# Designing a nanobody against an S23 ribosomal protein

The target is an S23 ribosomal protein from Acidobacteriaceae.

Target sequence: MQDFRQLAVWKRAHLLVLHIYEASEAMPEAERFGLLLNLRRTAISVASKIAEGSGRGSDAKFAIELRRSRAAITELEYLLLLSRDLGHLPETQFQSLTEEIVEVRKMISGLISRLTTAP

Starting nanobody sequence: QWQLVESGGGLVQAGGSLRLSCTASGFTVSKYSMGWYRQTAGNEREWVAFIYKDGFTNYADSVKGRFTISRDNAKNTVYLQMNSLKPEDTAVYYCATARSPSGRWYDYWGQGTPVTVSS

Modelled complex:
């Protein structure tokens, strides 16, 4: 088992969560239990699935949770696009967050590949 | 009323360096995330660099390792240090910020500062 705090992918995913919280600070009150809730919950899921997977005790089980994290980051990408199109996320933050998403997704995919590559 | 004024552009030979400045008035730069964009004739603006309120920085792949965004809160100014410049870096560079009057976000742009990199 690995301490998730030592994983580069978790470090980058955790920063993404913090930046999503910053970007959503000005979300309208009407979205508190809708878009805001979903955005933050989905962002948390990216990092939390990585941490959970690192504790599962096998590479196969870790890869399963990493695939769930990758699914969550794809949903997050959509929620950011929706937030921008609804006027709740400035273009400057949308572009930077999208680049972070691309980087984290690449790191997740690379780790899955390493964990599932046949000997 | 908020203003962003870019400066520091000019003509430089390939391999050279420039430092662009973006001075804000009407608001405090440390309270907002800030970014740099660039635009060549006939093309859409391309994101270059971003600095979050917490100071984390992020960069487009085309400039990673060559450009550095930073902030000087005492001068209410954001900088873009551009090293190892290439002819493809030739563009008008814009500073941008998010704004949240009454819970709405707008991208706010300065006038731009032109940069020409000769071969």
């Amino acid at each position: 088992m690995q301490d998730f705090r030592q994983l580069a992918v978790w470090k980058r995913a955790h920063l993404l969560v913090l930046h999503i919280y910053e970007a959503s600070e000005a979300m309208p009150e009407a979205e508190r239990f809708g878009l805001l809730l979903n955005l933050r919950r989905t962002a948390i899921s990216v990092a939390s699935k990585i941490a959970e997977g690192s504790g599962r005790g096998s590479d196969a089980k870790f890869a399963i949770e990493l695939r769930r994290s990758r699914a969550a980051i794809t949903e997050l990408e959509y929620l950011l696009l929706l937030s921008r199109d609804l006027g709740h996320l400035p273009e400057t933050q949308f572009q930077s967050l999208t680049e972070e998403i691309v980087e984290v997704r690449k790191m997740i995919s690379g780790l899955i590949s390493r964990l599932t590559t046949a000997p | 009323q908020w203003q962003l004024v870019e400066s520091g552009g000019g003509l430089v030979q390939a391999g050279g360096s420039l430092r662009l400045s973006c001075t804000a008035s009407g608001f405090t730069v440390s309270k907002y995330s800030m970014g740099w964009y660039r635009q060549t004739a006939g093309n859409e603006r391309e994101w270059v660099a971003f600095i979050y309120k917490d100071g984390f920085t992020n960069y487009a792949d085309s400039v990673k390792g060559r450009f550095t965004i930073s902030r000087d809160n005492a001068k209410n100014t954001v900088y873009l240090q551009m090293n190892s410049l290439k002819p493809e870096d030739t563009a008008v560079y814009y500073c941008a910020t998010a704004r949240s009057p009454s819970g709405r976000w707008y991208d706010y742009w300065g006038q731009g500062t032109p940069v020409t990199v000769s071969s």

Everything said here about binding, structures and outcomes alike, comes from computational prediction and has not been measured.

The first trial makes the substitution Y52L in the nanobody's CDR2 (numbering is sequential along each chain), and it ranks worse than the starting sequence. Tyr52 rests against the target's His19, Leu97 and Glu100, and hydrogen bonds to its Ser96 and Glu100. Leucine is hydrophobic too, but it is shorter and has neither ring nor hydroxyl, which may be why the variant cannot be placed reliably on the target. The starting design remains the parent sequence, the one on which the next trial builds.

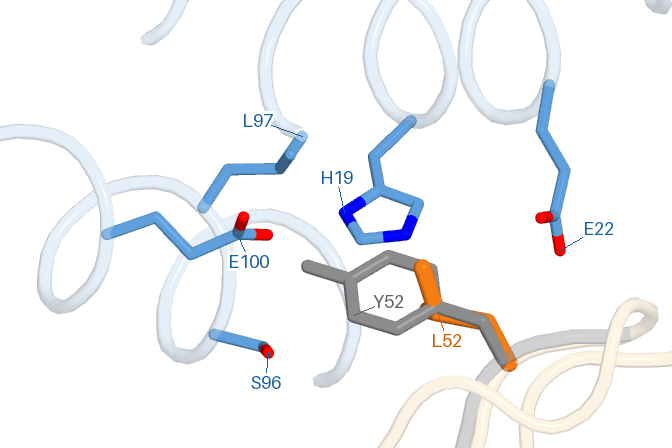
Y52L laid onto the parent's pose, with the old side chain in gray, the new one in orange, and target residues His19, Glu22, Ser96, Leu97 and Glu100 in blue. The close-ups each come from a single predicted structure, whose polar contacts are dashed; the text follows the consensus of the predictions, so the two can differ.

Trial 2, Y52Q/D107R, underperforms in silico. In the parent, Asp107 of CDR3 accepts hydrogen bonds from the backbone of the target's Glu91 and Thr92, a job that arginine's side chain cannot do. Glutamine at 52 can hydrogen bond but offers no aromatic surface. No dependable binding geometry emerges, and either change could be responsible.

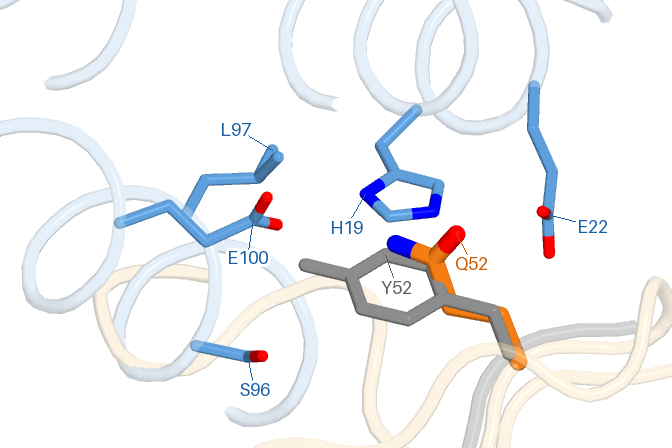
Y52Q overlaid on the parent's pose, near target residues His19, Glu22, Ser96, Leu97 and Glu100.

For trial 3, S33Y/Y52F, the predicted effect is negative. Ser33 in CDR1 hydrogen bonds to the target's Glu22, and tyrosine would put a hydroxyl much farther out on a bulky ring. Phenylalanine at 52 keeps the ring but removes the group that bonds to the target's Ser96 and Glu100. Crowding and lost hydrogen bonds are both plausible, but the variant's position is too uncertain to tell.

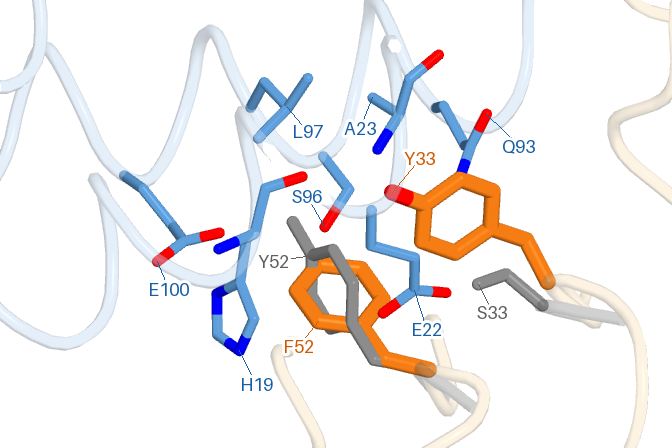
S33Y and Y52F on the parent's pose, with target residues including His19, Glu22, Gln93, Ser96 and Glu100.

Trial 4 puts A98M/W105M into CDR3 and ranks about level with the parent sequence. Where Ala98 touches the target's Pro90, Met98 also reaches Thr92 and Gln93. Met105 covers the target's Ala26, His88 and Pro90, as the tryptophan does. The nanobody's Tyr37 and Asn58 gain hydrogen bonds to target Thr92 and Ser96 respectively, while its Asp107 loses those to the target backbone. This patch seems to tolerate other hydrophobic shapes, with gains and losses perhaps cancelling. The pair is not kept.

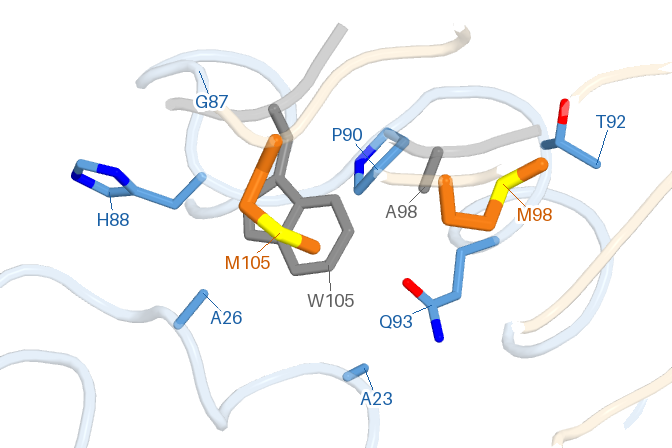
A98M and W105M beside target residues including Ala26, His88, Pro90, Thr92 and Gln93.

With A96Y/G103F in trial 5, the modelled interaction gets weaker. Both CDR3 residues are marginal contacts in the parent: Ala96 grazes the target's Thr92, and Gly103 its Ala26. The variant finds no convincing placement. One of the rings may lack room, or replacing a flexible glycine may reshape the loop.

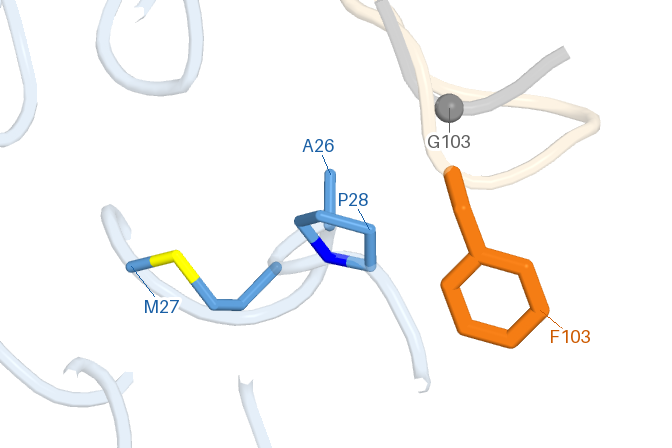
G103F next to target residues Ala26, Met27 and Pro28.

Trial 6 is Y52M alone, which is predicted to destabilize the complex. Methionine is longer and more adaptable than leucine, yet the nanobody's orientation is again unresolved. A flexible hydrophobic chain apparently cannot replace a ring that lies against the target's His19 and Leu97 while holding a hydroxyl by its Ser96 and Glu100.

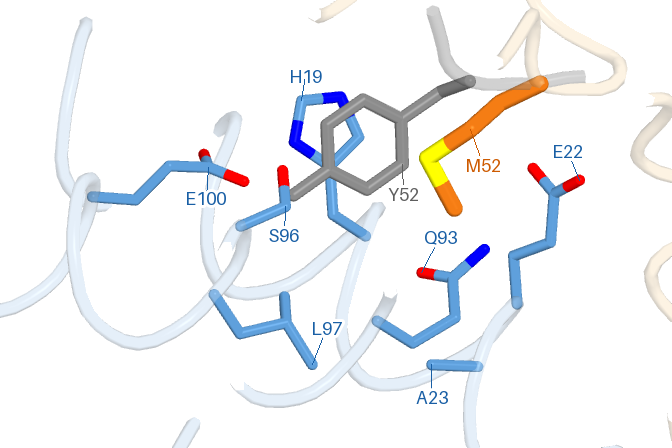
Y52M among target residues including His19, Ser96, Leu97 and Glu100.

In trial 7, Y52F/F56Y ranks worse. In effect, a hydroxyl moves from one CDR2 ring to another. The parent's Phe56 sits against the target's Leu15, His19 and Glu100, and the variant gives no trustworthy contacts to compare. Losing the hydrogen bonds of Tyr52 is a likely cause, though a more polar ring at 56 could contribute.

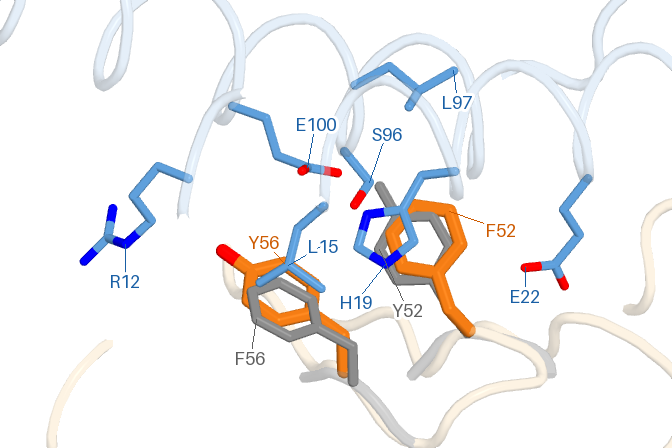
Y52F and F56Y with target residues including Arg12, Leu15, His19, Ser96 and Glu100.

Trial 8 tests Y52K, and the predicted effect is negative. Lysine could in principle form a salt bridge with the target's Glu100, but the prediction settles on no clear complex. A complementary charge seems a poor trade for tyrosine's combined packing and hydrogen bonding.

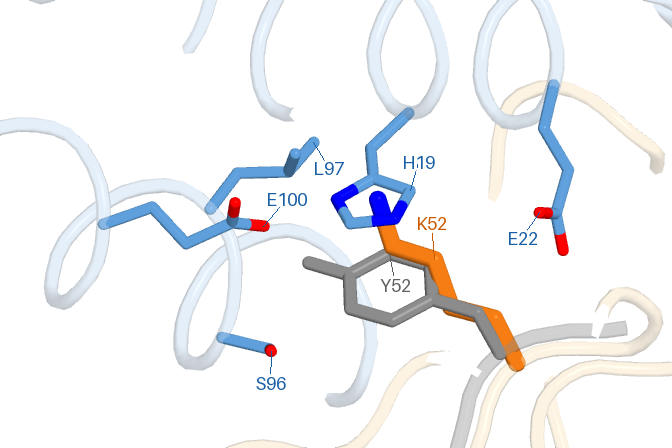
Y52K superimposed on the parent's pose, near target residues His19, Glu22, Ser96, Leu97 and Glu100.

The combination S33Y/Y52K, trial 9, also underperforms in silico. It replaces the serine that bonds to the target's Glu22 along with the tyrosine that bonds to its Ser96 and Glu100, and the binding mode is uncertain. A new tyrosine at nanobody position 33 does not make up for the one removed at 52.

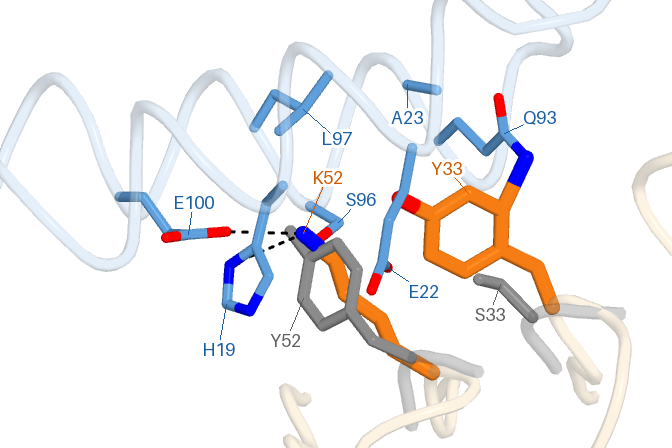
S33Y and Y52K with target residues including His19, Glu22, Gln93, Ser96 and Glu100.

Trial 10, S33Y/D107Q, weakens the modelled interaction. Tyr52 is intact this time, yet the nanobody still has no well-defined position. The changes may disturb its hydrogen bond to the target's Glu22, those to the backbone of Glu91 and Thr92, or all of them. Since S33Y has only appeared alongside other substitutions, its own cost is unknown. The parent sequence is still the starting one.

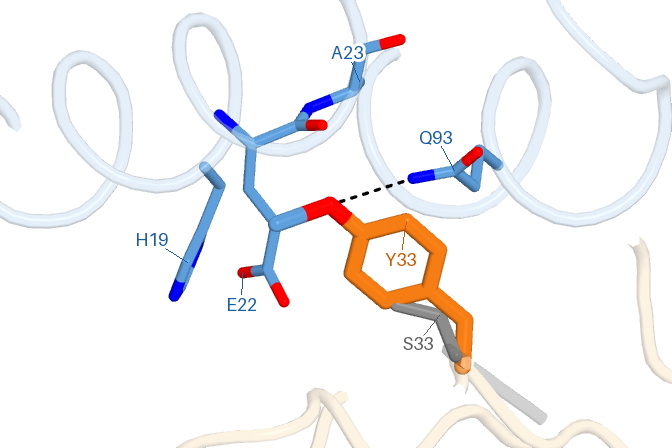
S33Y facing target residues His19, Glu22, Ala23 and Gln93.

Trial 11 introduces T28P in CDR1, and it outperforms the parent sequence in silico by a wide margin. Neither threonine nor proline here makes a lasting contact with the target. Elsewhere, the backbone of the nanobody's Trp47 gains a hydrogen bond with target Gln95, Asn58 adds one to target Ser96, and Trp105 reaches target Leu89. Asp107 loses its bonds to the target backbone.

These shifts do not readily explain so large a gain, especially as trial 4 shows the same changes at Asn58 and Asp107 without benefit. Proline restricts backbone motion, so one possibility is that it holds CDR1 in a shape suited to the complex. T28P joins the parent sequence.

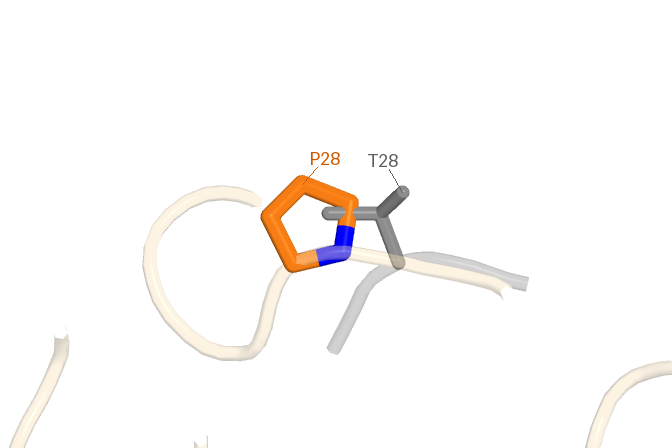
T28P, with no target residue near enough to be drawn.

Trial 12, N58S/A96H, ranks far worse than this new parent. Asn58 in CDR2 hydrogen bonds to both the backbone and the side chain of the target's Ser96 and leans on its Glu99. Serine may be too short to do the same. Histidine, like the tyrosine in trial 5, adds bulk where the nanobody's Ala96 just brushes target Thr92. The variant cannot be positioned with confidence, and the two effects cannot be separated.

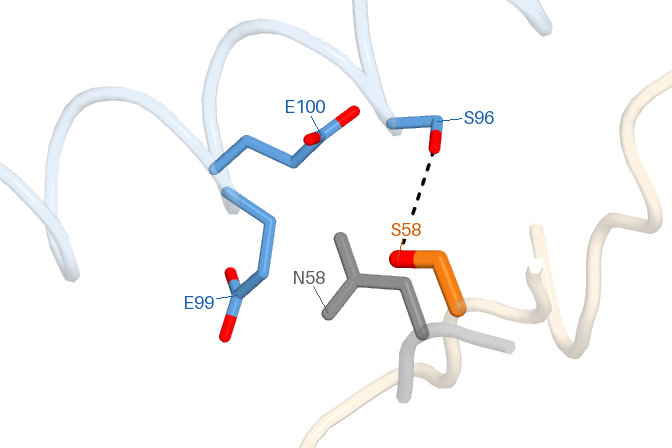
N58S beside target residues Ser96, Glu99 and Glu100.

In trial 13, S102R/D107E is predicted to stabilize the complex. Position 102 in CDR3 has no persistent target contact as either serine or arginine. The parent's Asp107 touches and hydrogen bonds to target Thr92, whereas Glu107 lies against both Glu91 and Thr92 and recovers the bonds to their backbone. These target residues begin a helix, where exposed backbone NH groups welcome a carboxylate, and glutamate's extra reach may help it get there.

The nanobody's Phe56 also picks up target Arg12, and its Ser100 bonds to target Glu25. In exchange, Trp47 loses its bond with target Gln95, Lys53 its salt bridge to target Glu25, and Ala98 its contact with target Pro90. D107E is the more visible contributor, but it is not tested alone. Both substitutions are carried forward.

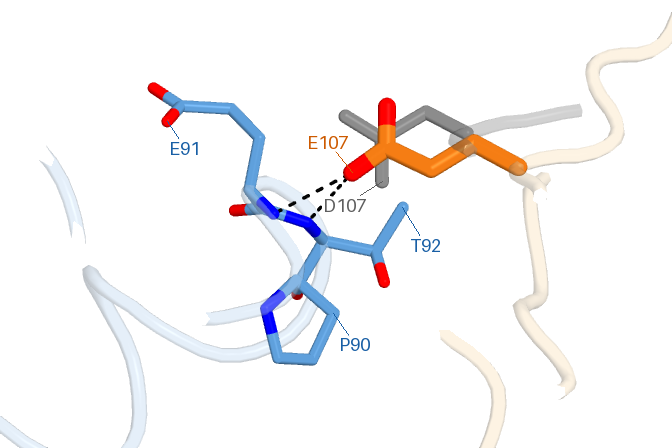
D107E at target residues Pro90, Glu91 and Thr92.

Trial 14 applies Y52K to the updated parent sequence, and the modelled interaction gets much weaker. Tyr52 has the same partners as at the start, the target's His19, Ser96, Leu97 and Glu100, and lysine again leaves the complex ill defined. The gains elsewhere do not appear to make this tyrosine dispensable.

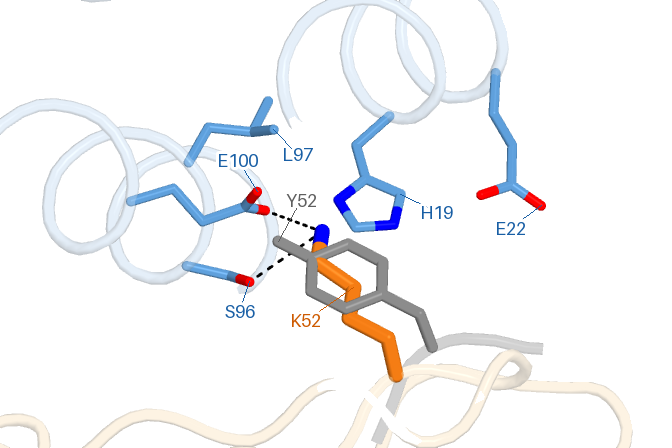
Y52K with target residues His19, Glu22, Ser96, Leu97 and Glu100.

For D54H/S100L, trial 15, the predicted effect is strongly negative. Asp54 in CDR2 hydrogen bonds to the target's His19, while His54 only skims its Glu22. In CDR3, Leu100 keeps serine's contact with target Ala26 but cannot hydrogen bond to Glu25. The nanobody's Phe56 also loses target Arg12 and Glu100, and Trp105 loses a bond to the backbone of target Ala23.

Some contacts are gained, including the salt bridge from Lys53 to target Glu25 and packing against target His88 and Pro90, but they evidently do not compensate. The small polar side chains probably matter for their specific hydrogen bonds, though either could account for most of the loss. The parent sequence stays as it is.

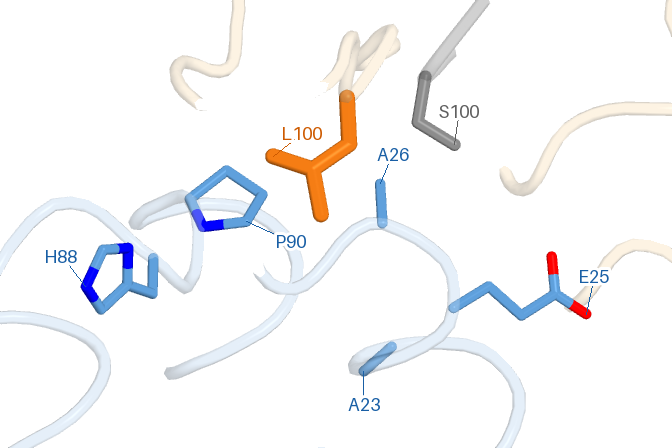
S100L near target residues Ala23, Glu25, Ala26, His88 and Pro90.

Trial 16 makes P101L/G103R in CDR3 and ranks better. Gly103 hardly meets the target's Ala26, but Arg103 hydrogen bonds to the backbone of target Met27 and lies along target Pro28. The nanobody's Ser100 also gains packing against target Glu25. Arginine's long chain and hydrogen-bond-donating tip plausibly suit this loop in a way phenylalanine does not, although trial 5 has a different parent and a different second substitution. Position 101 makes no consistent contact before or after, but removing its proline may let CDR3 adjust. The credit belongs to the pair, and both are kept.

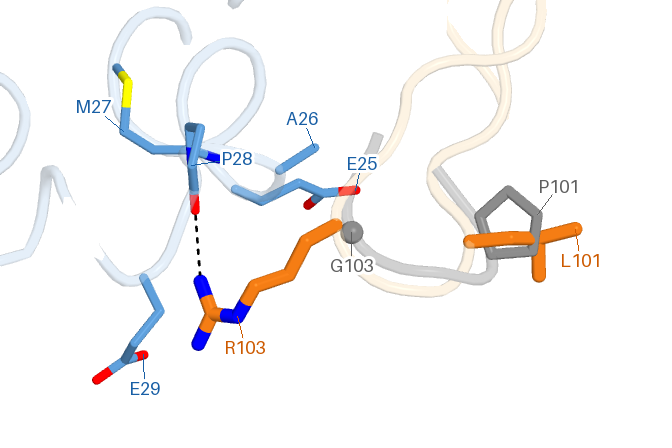
P101L and G103R alongside target residues Glu25, Ala26, Met27, Pro28 and Glu29.

The best design overall carries T28P/P101L/S102R/G103R/D107E. It ranks far better than the starting sequence, and its interface is predicted with confidence.

Final nanobody sequence: QWQLVESGGGLVQAGGSLRLSCTASGFPVSKYSMGWYRQTAGNEREWVAFIYKDGFTNYADSVKGRFTISRDNAKNTVYLQMNSLKPEDTAVYYCATARSLRRRWYEYWGQGTPVTVSS

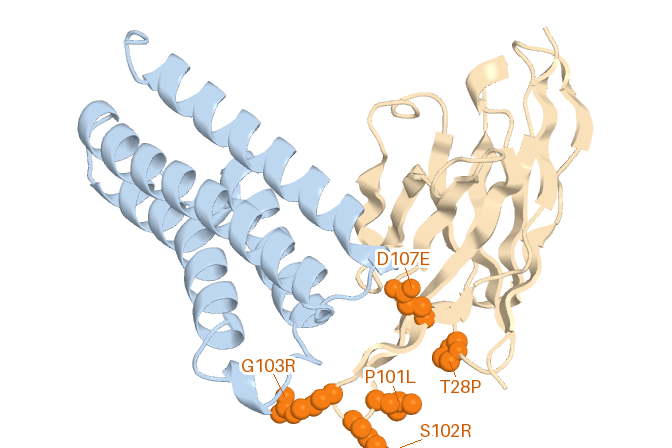
The whole final complex, with the target in pale blue, the nanobody in pale orange, and the side chains that differ from the start as orange spheres.

Against this target, the predictions most consistently favor a tyrosine at binder position 52, with its ring against the target's His19 and Leu97 and its hydroxyl bonded to Ser96 and Glu100. Around it, the better designs keep an aromatic Phe56 and short polar residues at 33, 54 and 58, which bond to the target's Glu22, His19 and Ser96 respectively. The binder's aromatic Tyr37, Trp47 and Phe50 cover the target helix from Thr92 to Glu99, though no trial varies them.

In CDR3, the predictions favor a carboxylate at 107 that reaches the backbone of target Glu91 and Thr92, a small hydrogen bond donor at 100 for target Glu25, and a large hydrophobic residue at 105 near target Pro90. They also favor arginine at 103 against the target's Met27 and Pro28, accompanied by binder Leu101 and Arg102. Away from the interface, proline at binder position 28 brings a large predicted gain by itself.

The clearest thing to avoid is replacing Tyr52. On the less certain evidence of paired substitutions, the predictions also disfavor bulky rings at binder positions 33 and 96, losing the negative charge at 107, and giving up the hydrogen bonds of Asp54, Asn58 and Ser100.